# Fitting a nanobody to RimI

An arginine flanked by acidic residues stands out on one face of the ribosomal protein S18 acetylase RimI from Paenibacillus. Its helix, together with neighboring loops and strands, forms the site this nanobody design addresses.

Target sequence: MLRLRKPKRDDPLIYKLIVKELIPQSHLQWDQQQILDDLPDRLGEGVTYVETTRGRFMGFIHVFKHQENLVIDMLAVDSRYQGTGIGSKLLEKAEHYGLLKKCRQSVLLSDYGNEQAKRFYLRHGYHIARFLPSVICYEMTKKL

Starting nanobody: EVQLVESGGGLVQAGGSLRLSCVASGISITQLSLAWYRQPPGNERDWVATIAFGATNKADSVKGRFTVSRDNAKNTLYLQMNSLEPEDTATYYCWDARLNIWGQGTLVTVSS

This is the structural model for those sequences.
Amino acid sequence: MLRLRKPKRDDPLIYKLIVKELIPQSHLQWDQQQILDDLPDRLGEGVTYVETTRGRFMGFIHVFKHQENLVIDMLAVDSRYQGTGIGSKLLEKAEHYGLLKKCRQSVLLSDYGNEQAKRFYLRHGYHIARFLPSVICYEMTKKL
Amino acid sequence: EVQLVESGGGLVQAGGSLRLSCVASGISITQLSLAWYRQPPGNERDWVATIAFGATNKADSVKGRFTVSRDNAKNTLYLQMNSLEPEDTATYYCWDARLNIWGQGTLVTVSS
Repeated sequence: MLRLRKPKRDDPLIYKLIVKELIPQSHLQWDQQQILDDLPDRLGEGVTYVETTRGRFMGFIHVFKHQENLVIDMLAVDSRYQGTGIGSKLLEKAEHYGLLKKCRQSVLLSDYGNEQAKRFYLRHGYHIARFLPSVICYEMTKKL
Repeated sequence: EVQLVESGGGLVQAGGSLRLSCVASGISITQLSLAWYRQPPGNERDWVATIAFGATNKADSVKGRFTVSRDNAKNTLYLQMNSLEPEDTATYYCWDARLNIWGQGTLVTVSS
């Protein structure tokens, strides 16, 4: 079931997905306690959608609007449910939110070397705009 | 409106220290992915250090001398610069990757 985030219920599970699915793809050094402490504020702007089924927390996406851009901050799907279309559902829901907010473009950062994520966004109409050495990521964009 | 404002630049002798500040307004700093850049006179902006959502990284040229940190209660990013050399002379900028916004810069001059 695709729904809005419920902070008290979902934030611990979102944190676990960040640690399990996103951190291993990053080239930065991460402080996991700092992630946990910052997470409610980080998710406080914009919208977070979650996918759950019968108590199973399967994935989430967090996005916000800045000027004409929909910024895709984070997207993670539990590895047990990858390849089942959940990532596409979350992305499409978030892009629809961007359209309702009159965004003209969607923008994200994809970790260098994460070929699965790069292929996923290319498949959804994103293209590489530039490389950002400061975070060792590609900036990827799509016109909405 | 989200804004980034740098301060703390000035003139310092080689071997000295400075701490730069970048104050965010209009948003909690925990929602930002912040970096310090510097632009030496007549040159392009160079990346210095990043602090983003529990992660840090620094350029090789400043490892061991510069430290990036954050004070969430003051909504402020810091760059502690030690063992300064004339080559560190530059305008220092705060930048946010999520919003692609820059501060106005603060000038650091390191004399011999």

All structures and binding outcomes here are computational estimates, and none has been measured. Each candidate adds substitutions to the template, meaning the best design so far. Numbering is sequential along each chain, with no antibody scheme. RimI residues are marked "target"; all others are the nanobody's.

## Candidate 1

Q: What do T30I in CDR1 and R98I in CDR3 do?

A: Predicted affinity increases, and this becomes the template. T30 touches target D38, while I30 also reaches target D41 and R42, hydrogen bonding to the latter through its backbone. I98 trades a salt bridge with target D73 for packing against target V71. It also removes a positive charge near target R42, which may relieve repulsion.

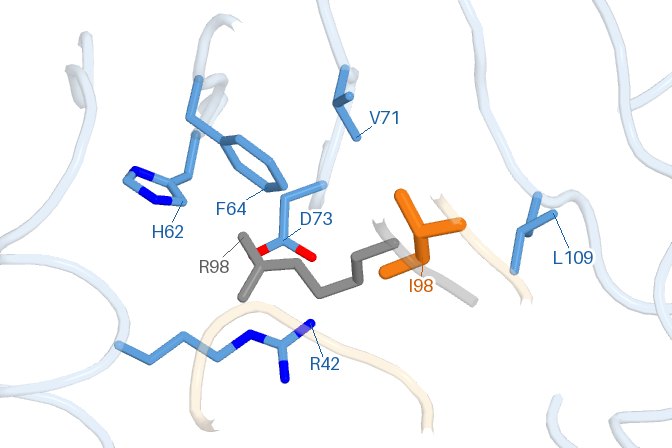
R98I near target R42, V71 and D73, with the old side chain gray, the new one orange and target residues blue. These views use one predicted model apiece and draw its polar contacts as dashes; only those that persist from model to model count as bonds in the text.

## Candidate 2

Q: How does I30F fare alongside A97V in CDR3?

A: Predicted affinity is about the same, so the template stays. F30 keeps the backbone bond to target R42 but stops packing against it. V97 meets target V135, while W95 and N100 lose contacts, so gains and losses may cancel.

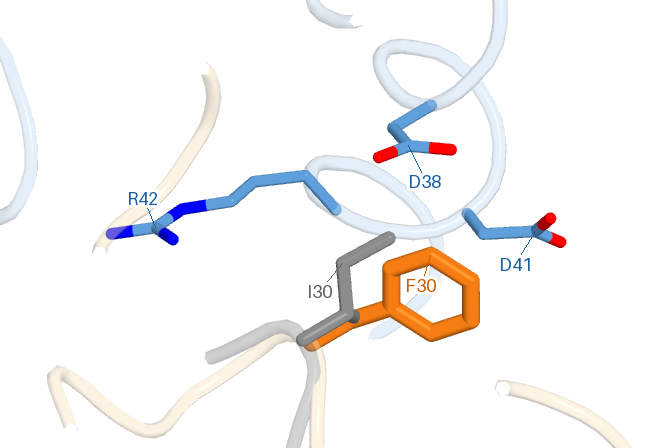
I30F beside target D38, D41 and R42.

## Candidate 3

Q: What about G54M in CDR2 with L99Q in CDR3?

A: Predicted affinity is lower, and both are dropped. M54 retains the backbone bond to target D31 and reaches target Q34 and I35, but neighboring F53 loses target D38 and L39. The long methionine may nudge that ring aside. Q99, like leucine, rests against target H66.

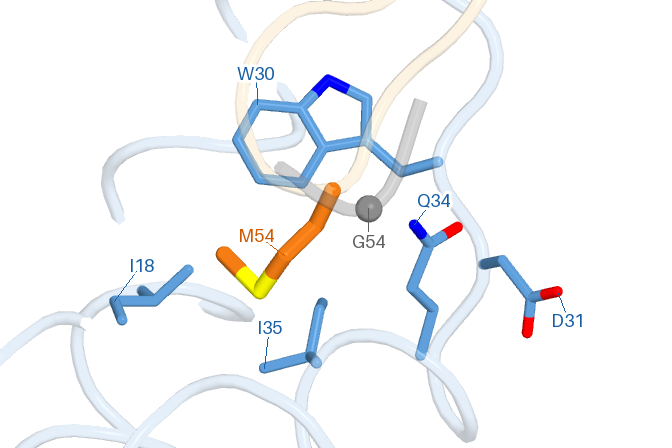
G54M near target D31, Q34 and I35.

## Candidate 4

Q: What follows from T50I and G54S in CDR2, plus N100Y in CDR3?

A: Predicted affinity holds roughly level, leaving the template in place. I50 swaps a hydrogen bond to target S134 for packing, S54 bonds to the backbone of target Q34 and I35, and Y100 adds target E139. Y37 and W95 lose their packing, perhaps offsetting these gains.

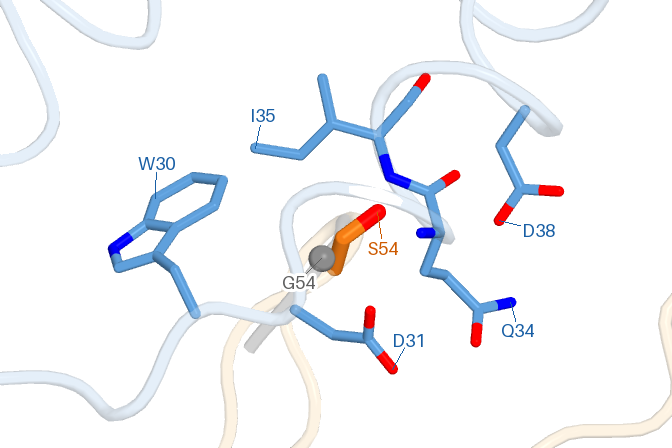
G54S among target W30, D31, Q34 and I35.

## Candidate 5

Q: How do I27H in CDR1 and I98V compare with the template?

A: Predicted affinity is essentially unchanged, and neither is kept. H27 settles against target F64, which isoleucine only grazes. V98 still reaches target V71, suggesting that either branched side chain suits this hydrophobic spot.

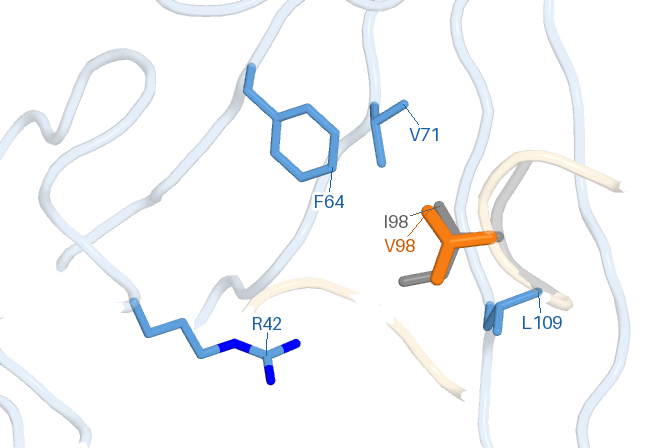
I98V near target F64, V71 and L109.

## Candidate 6

Q: What happens with A55G in CDR2 and A97W?

A: Predicted affinity is higher, and both enter the template. Where A97 hardly reaches the strands, W97 spreads across target V71, V107, L108, L109, L132 and E139. Covering this largely hydrophobic patch plausibly outweighs G55's looser contact with target L28 and W30, and N100's lost bond to target R130.

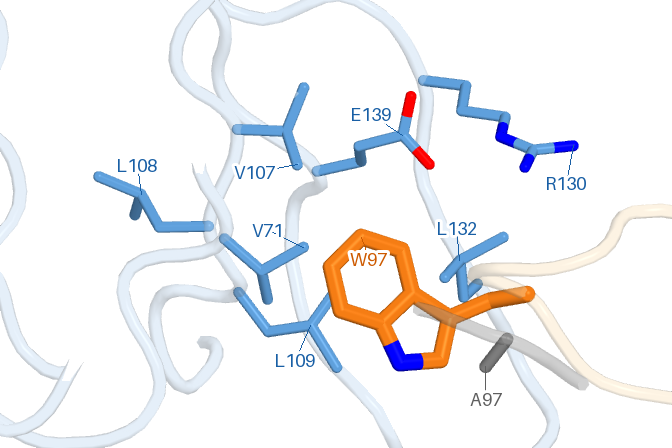
A97W with target V71, V107, L108, L109, L132 and E139.

## Candidate 7

Q: Where do G55D and I98F lead?

A: Predicted affinity decreases sharply, so the template stands. In the template, G55 skims the target L28–W30 loop and I98 lies against target F64, H66 and V71. This candidate cannot be placed reliably, so contacts cannot explain the drop.

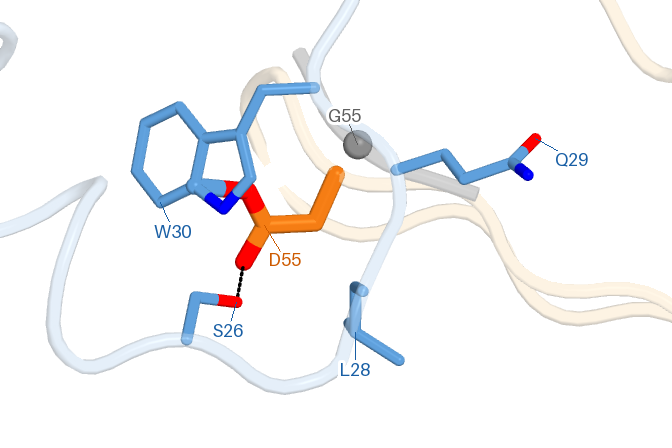
G55D near target L28, Q29 and W30.

## Candidate 8

Q: What is the effect of Q31E and L32V in CDR1?

A: Predicted affinity is much lower, and the pair is discarded. Q31 touches target E45 and F64. E31 loses the aromatic contact and puts a negative charge beside target E45, a likely source of repulsion. V32 picks up target F64, apparently without compensating.

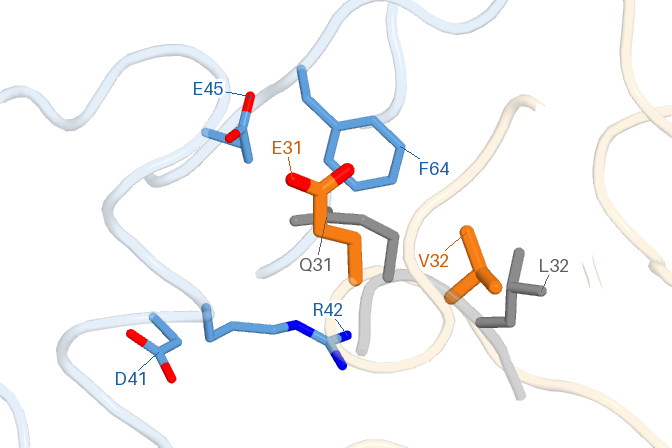
Q31E and L32V near target R42, E45 and F64.

## Candidate 9

Q: How does the design respond to Q31L, N100A and, in CDR2, A52H?

A: Predicted affinity increases, making this the template. L31 gives up a hydrogen bond to target R42 but stays against target E45 and F64 without adding charge. H52 packs against target L28 and W30, where alanine scarcely reaches, and F53 and N57 gain contacts on that loop. A100 sheds only a faint contact. No substitution can take sole credit.

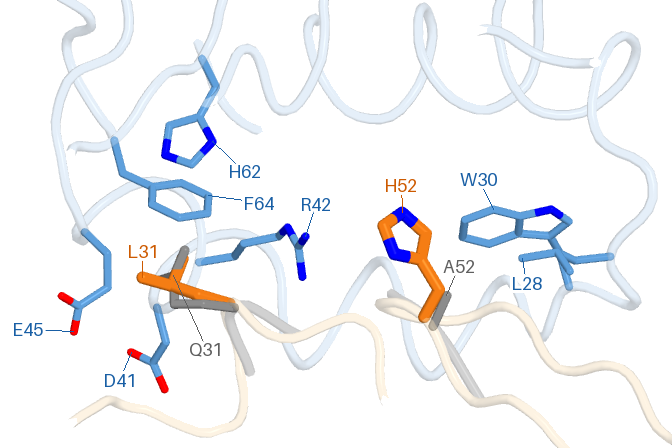
Q31L and A52H with target L28, W30, E45 and F64.

## Candidate 10

Q: What do A35Y in CDR1 and N57F in CDR2 bring?

A: The result is lower predicted affinity, and neither carries forward. Y35 reaches target S134 and V135, and F57 adds target Q29. However, T50 and T56 lose their hydrogen bonds to the backbone of target S134 and Q29, respectively. The rings may crowd these pairings apart.

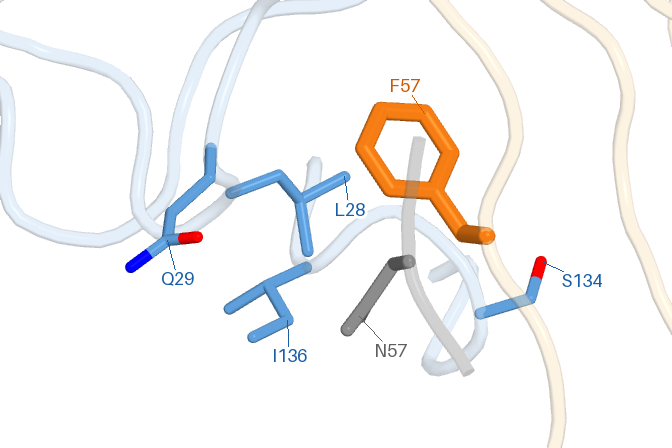
N57F near target L28, Q29 and S134.

## Candidate 11

Q: How do I27V, A35L and T50S work out?

A: Predicted affinity decreases, and the template is retained. L35 meets target S134, and S50 preserves threonine's hydrogen bond. The shorter V27 nearly lets go of target H66, while H52 loses target W30 and W97 loses target V71. That thinner packing may explain the decline.

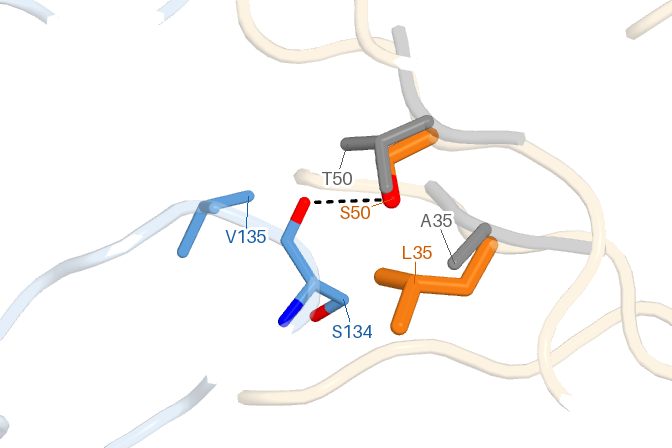
T50S and A35L beside target S134 and V135.

## Candidate 12

Q: What if H52A and W97A restore the starting alanines?

A: Predicted affinity is lower, so H52 and W97 stay. A52 loses target W30 and only brushes target L28, while A97 exchanges the broad strand patch for target V135. At least one of the larger side chains appears to matter.

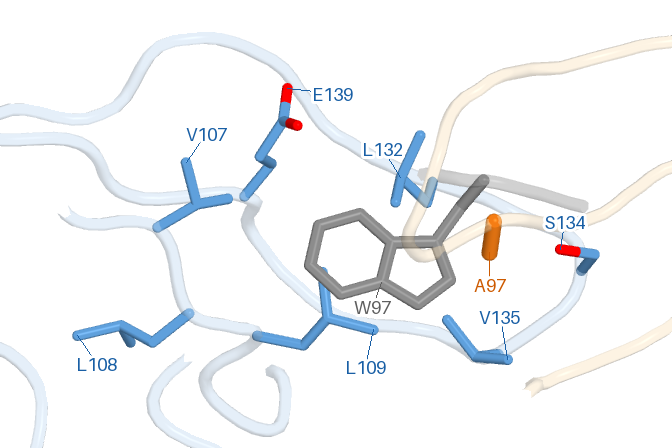
W97A near target V107, L109, L132 and V135.

## Candidate 13

Q: What comes of L31W with F53S in CDR2?

A: A large decrease in predicted affinity rules the pair out. F53 nestles among target W30, I35, D38, L39, R42 and M74. Serine touches target W30 and hydrogen bonds to target R42 but vacates most of that pocket, probably the main cost. W31 keeps leucine's partners and adds target R42, though I30 loses its bond there.

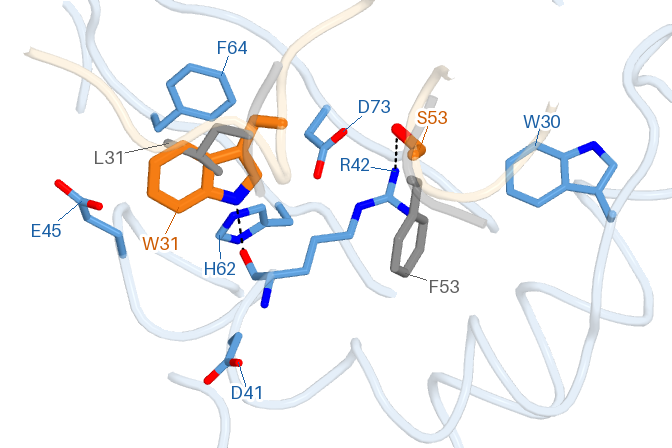
F53S and L31W with target W30, R42, E45 and F64.

## Candidate 14

Q: How do I30R and L31D fare?

A: Predicted affinity is far lower, and neither is adopted. R30 forms a salt bridge with target D41 but stops packing against target D38 and R42. D31 loses leucine's packing and sets an acid near target E45, echoing the suspected repulsion in candidate 8.

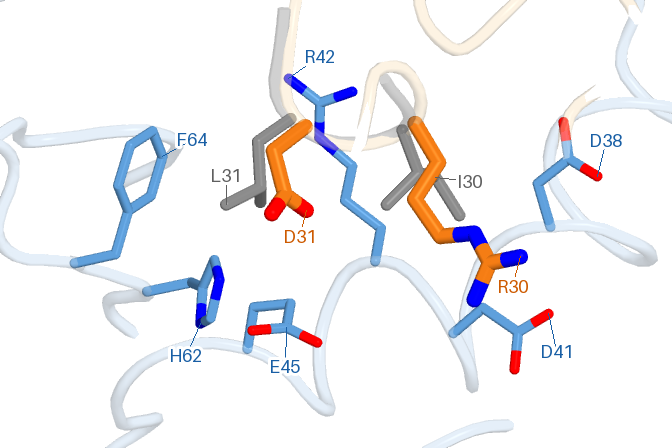
I30R and L31D near target D38, D41, R42 and E45.

## Candidate 15

Q: What does L31W do together with G55A and N57S?

A: Predicted affinity decreases, and the template stays. W31 adds target R42 and A55 regains target L28 and W30, but S57 withdraws from target L28 and framework N72 loses its bond to target D38. The contacts do not single out a cause.

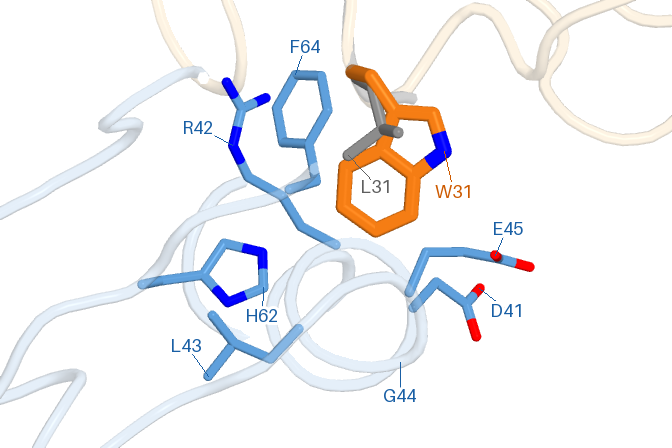
L31W beside target R42, E45 and F64.

## What this target wants

Candidate 9 is the best overall, with much higher predicted affinity than the start and a confidently modelled interface. It carries T30I, Q31L, A52H, A55G, A97W, R98I and N100A.

Final nanobody: EVQLVESGGGLVQAGGSLRLSCVASGISIILLSLAWYRQPPGNERDWVATIHFGGTNKADSVKGRFTVSRDNAKNTLYLQMNSLEPEDTATYYCWDWILAIWGQGTLVTVSS

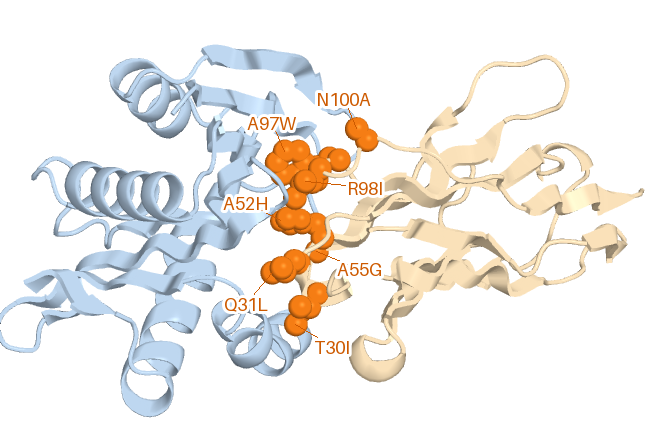
The final complex, with the target pale blue, the nanobody pale orange and side chains that differ from the start as orange spheres.

The predictions favor aromatic anchors: F53 in the pocket between target W30 and the helix, and W97 across the hydrophobic strands, supported by H52 against target L28 and W30. They also favor medium-sized nonpolar side chains, with I30 along the helix, L31 at target F64, and isoleucine or valine at 98 against target V71. Hydrogen bonds from T50, G54 and T56 to the target backbone, and framework contacts from R70 and N72 to target D38, complete the main interactions.

Because substitutions come in groups, individual roles remain inferences. Still, the predictions argue against an acid or tryptophan at 31, arginine at 98, a small residue at 53, G55D paired with I98F, and added bulk at 35, 54 or 57 that disturbs existing contacts.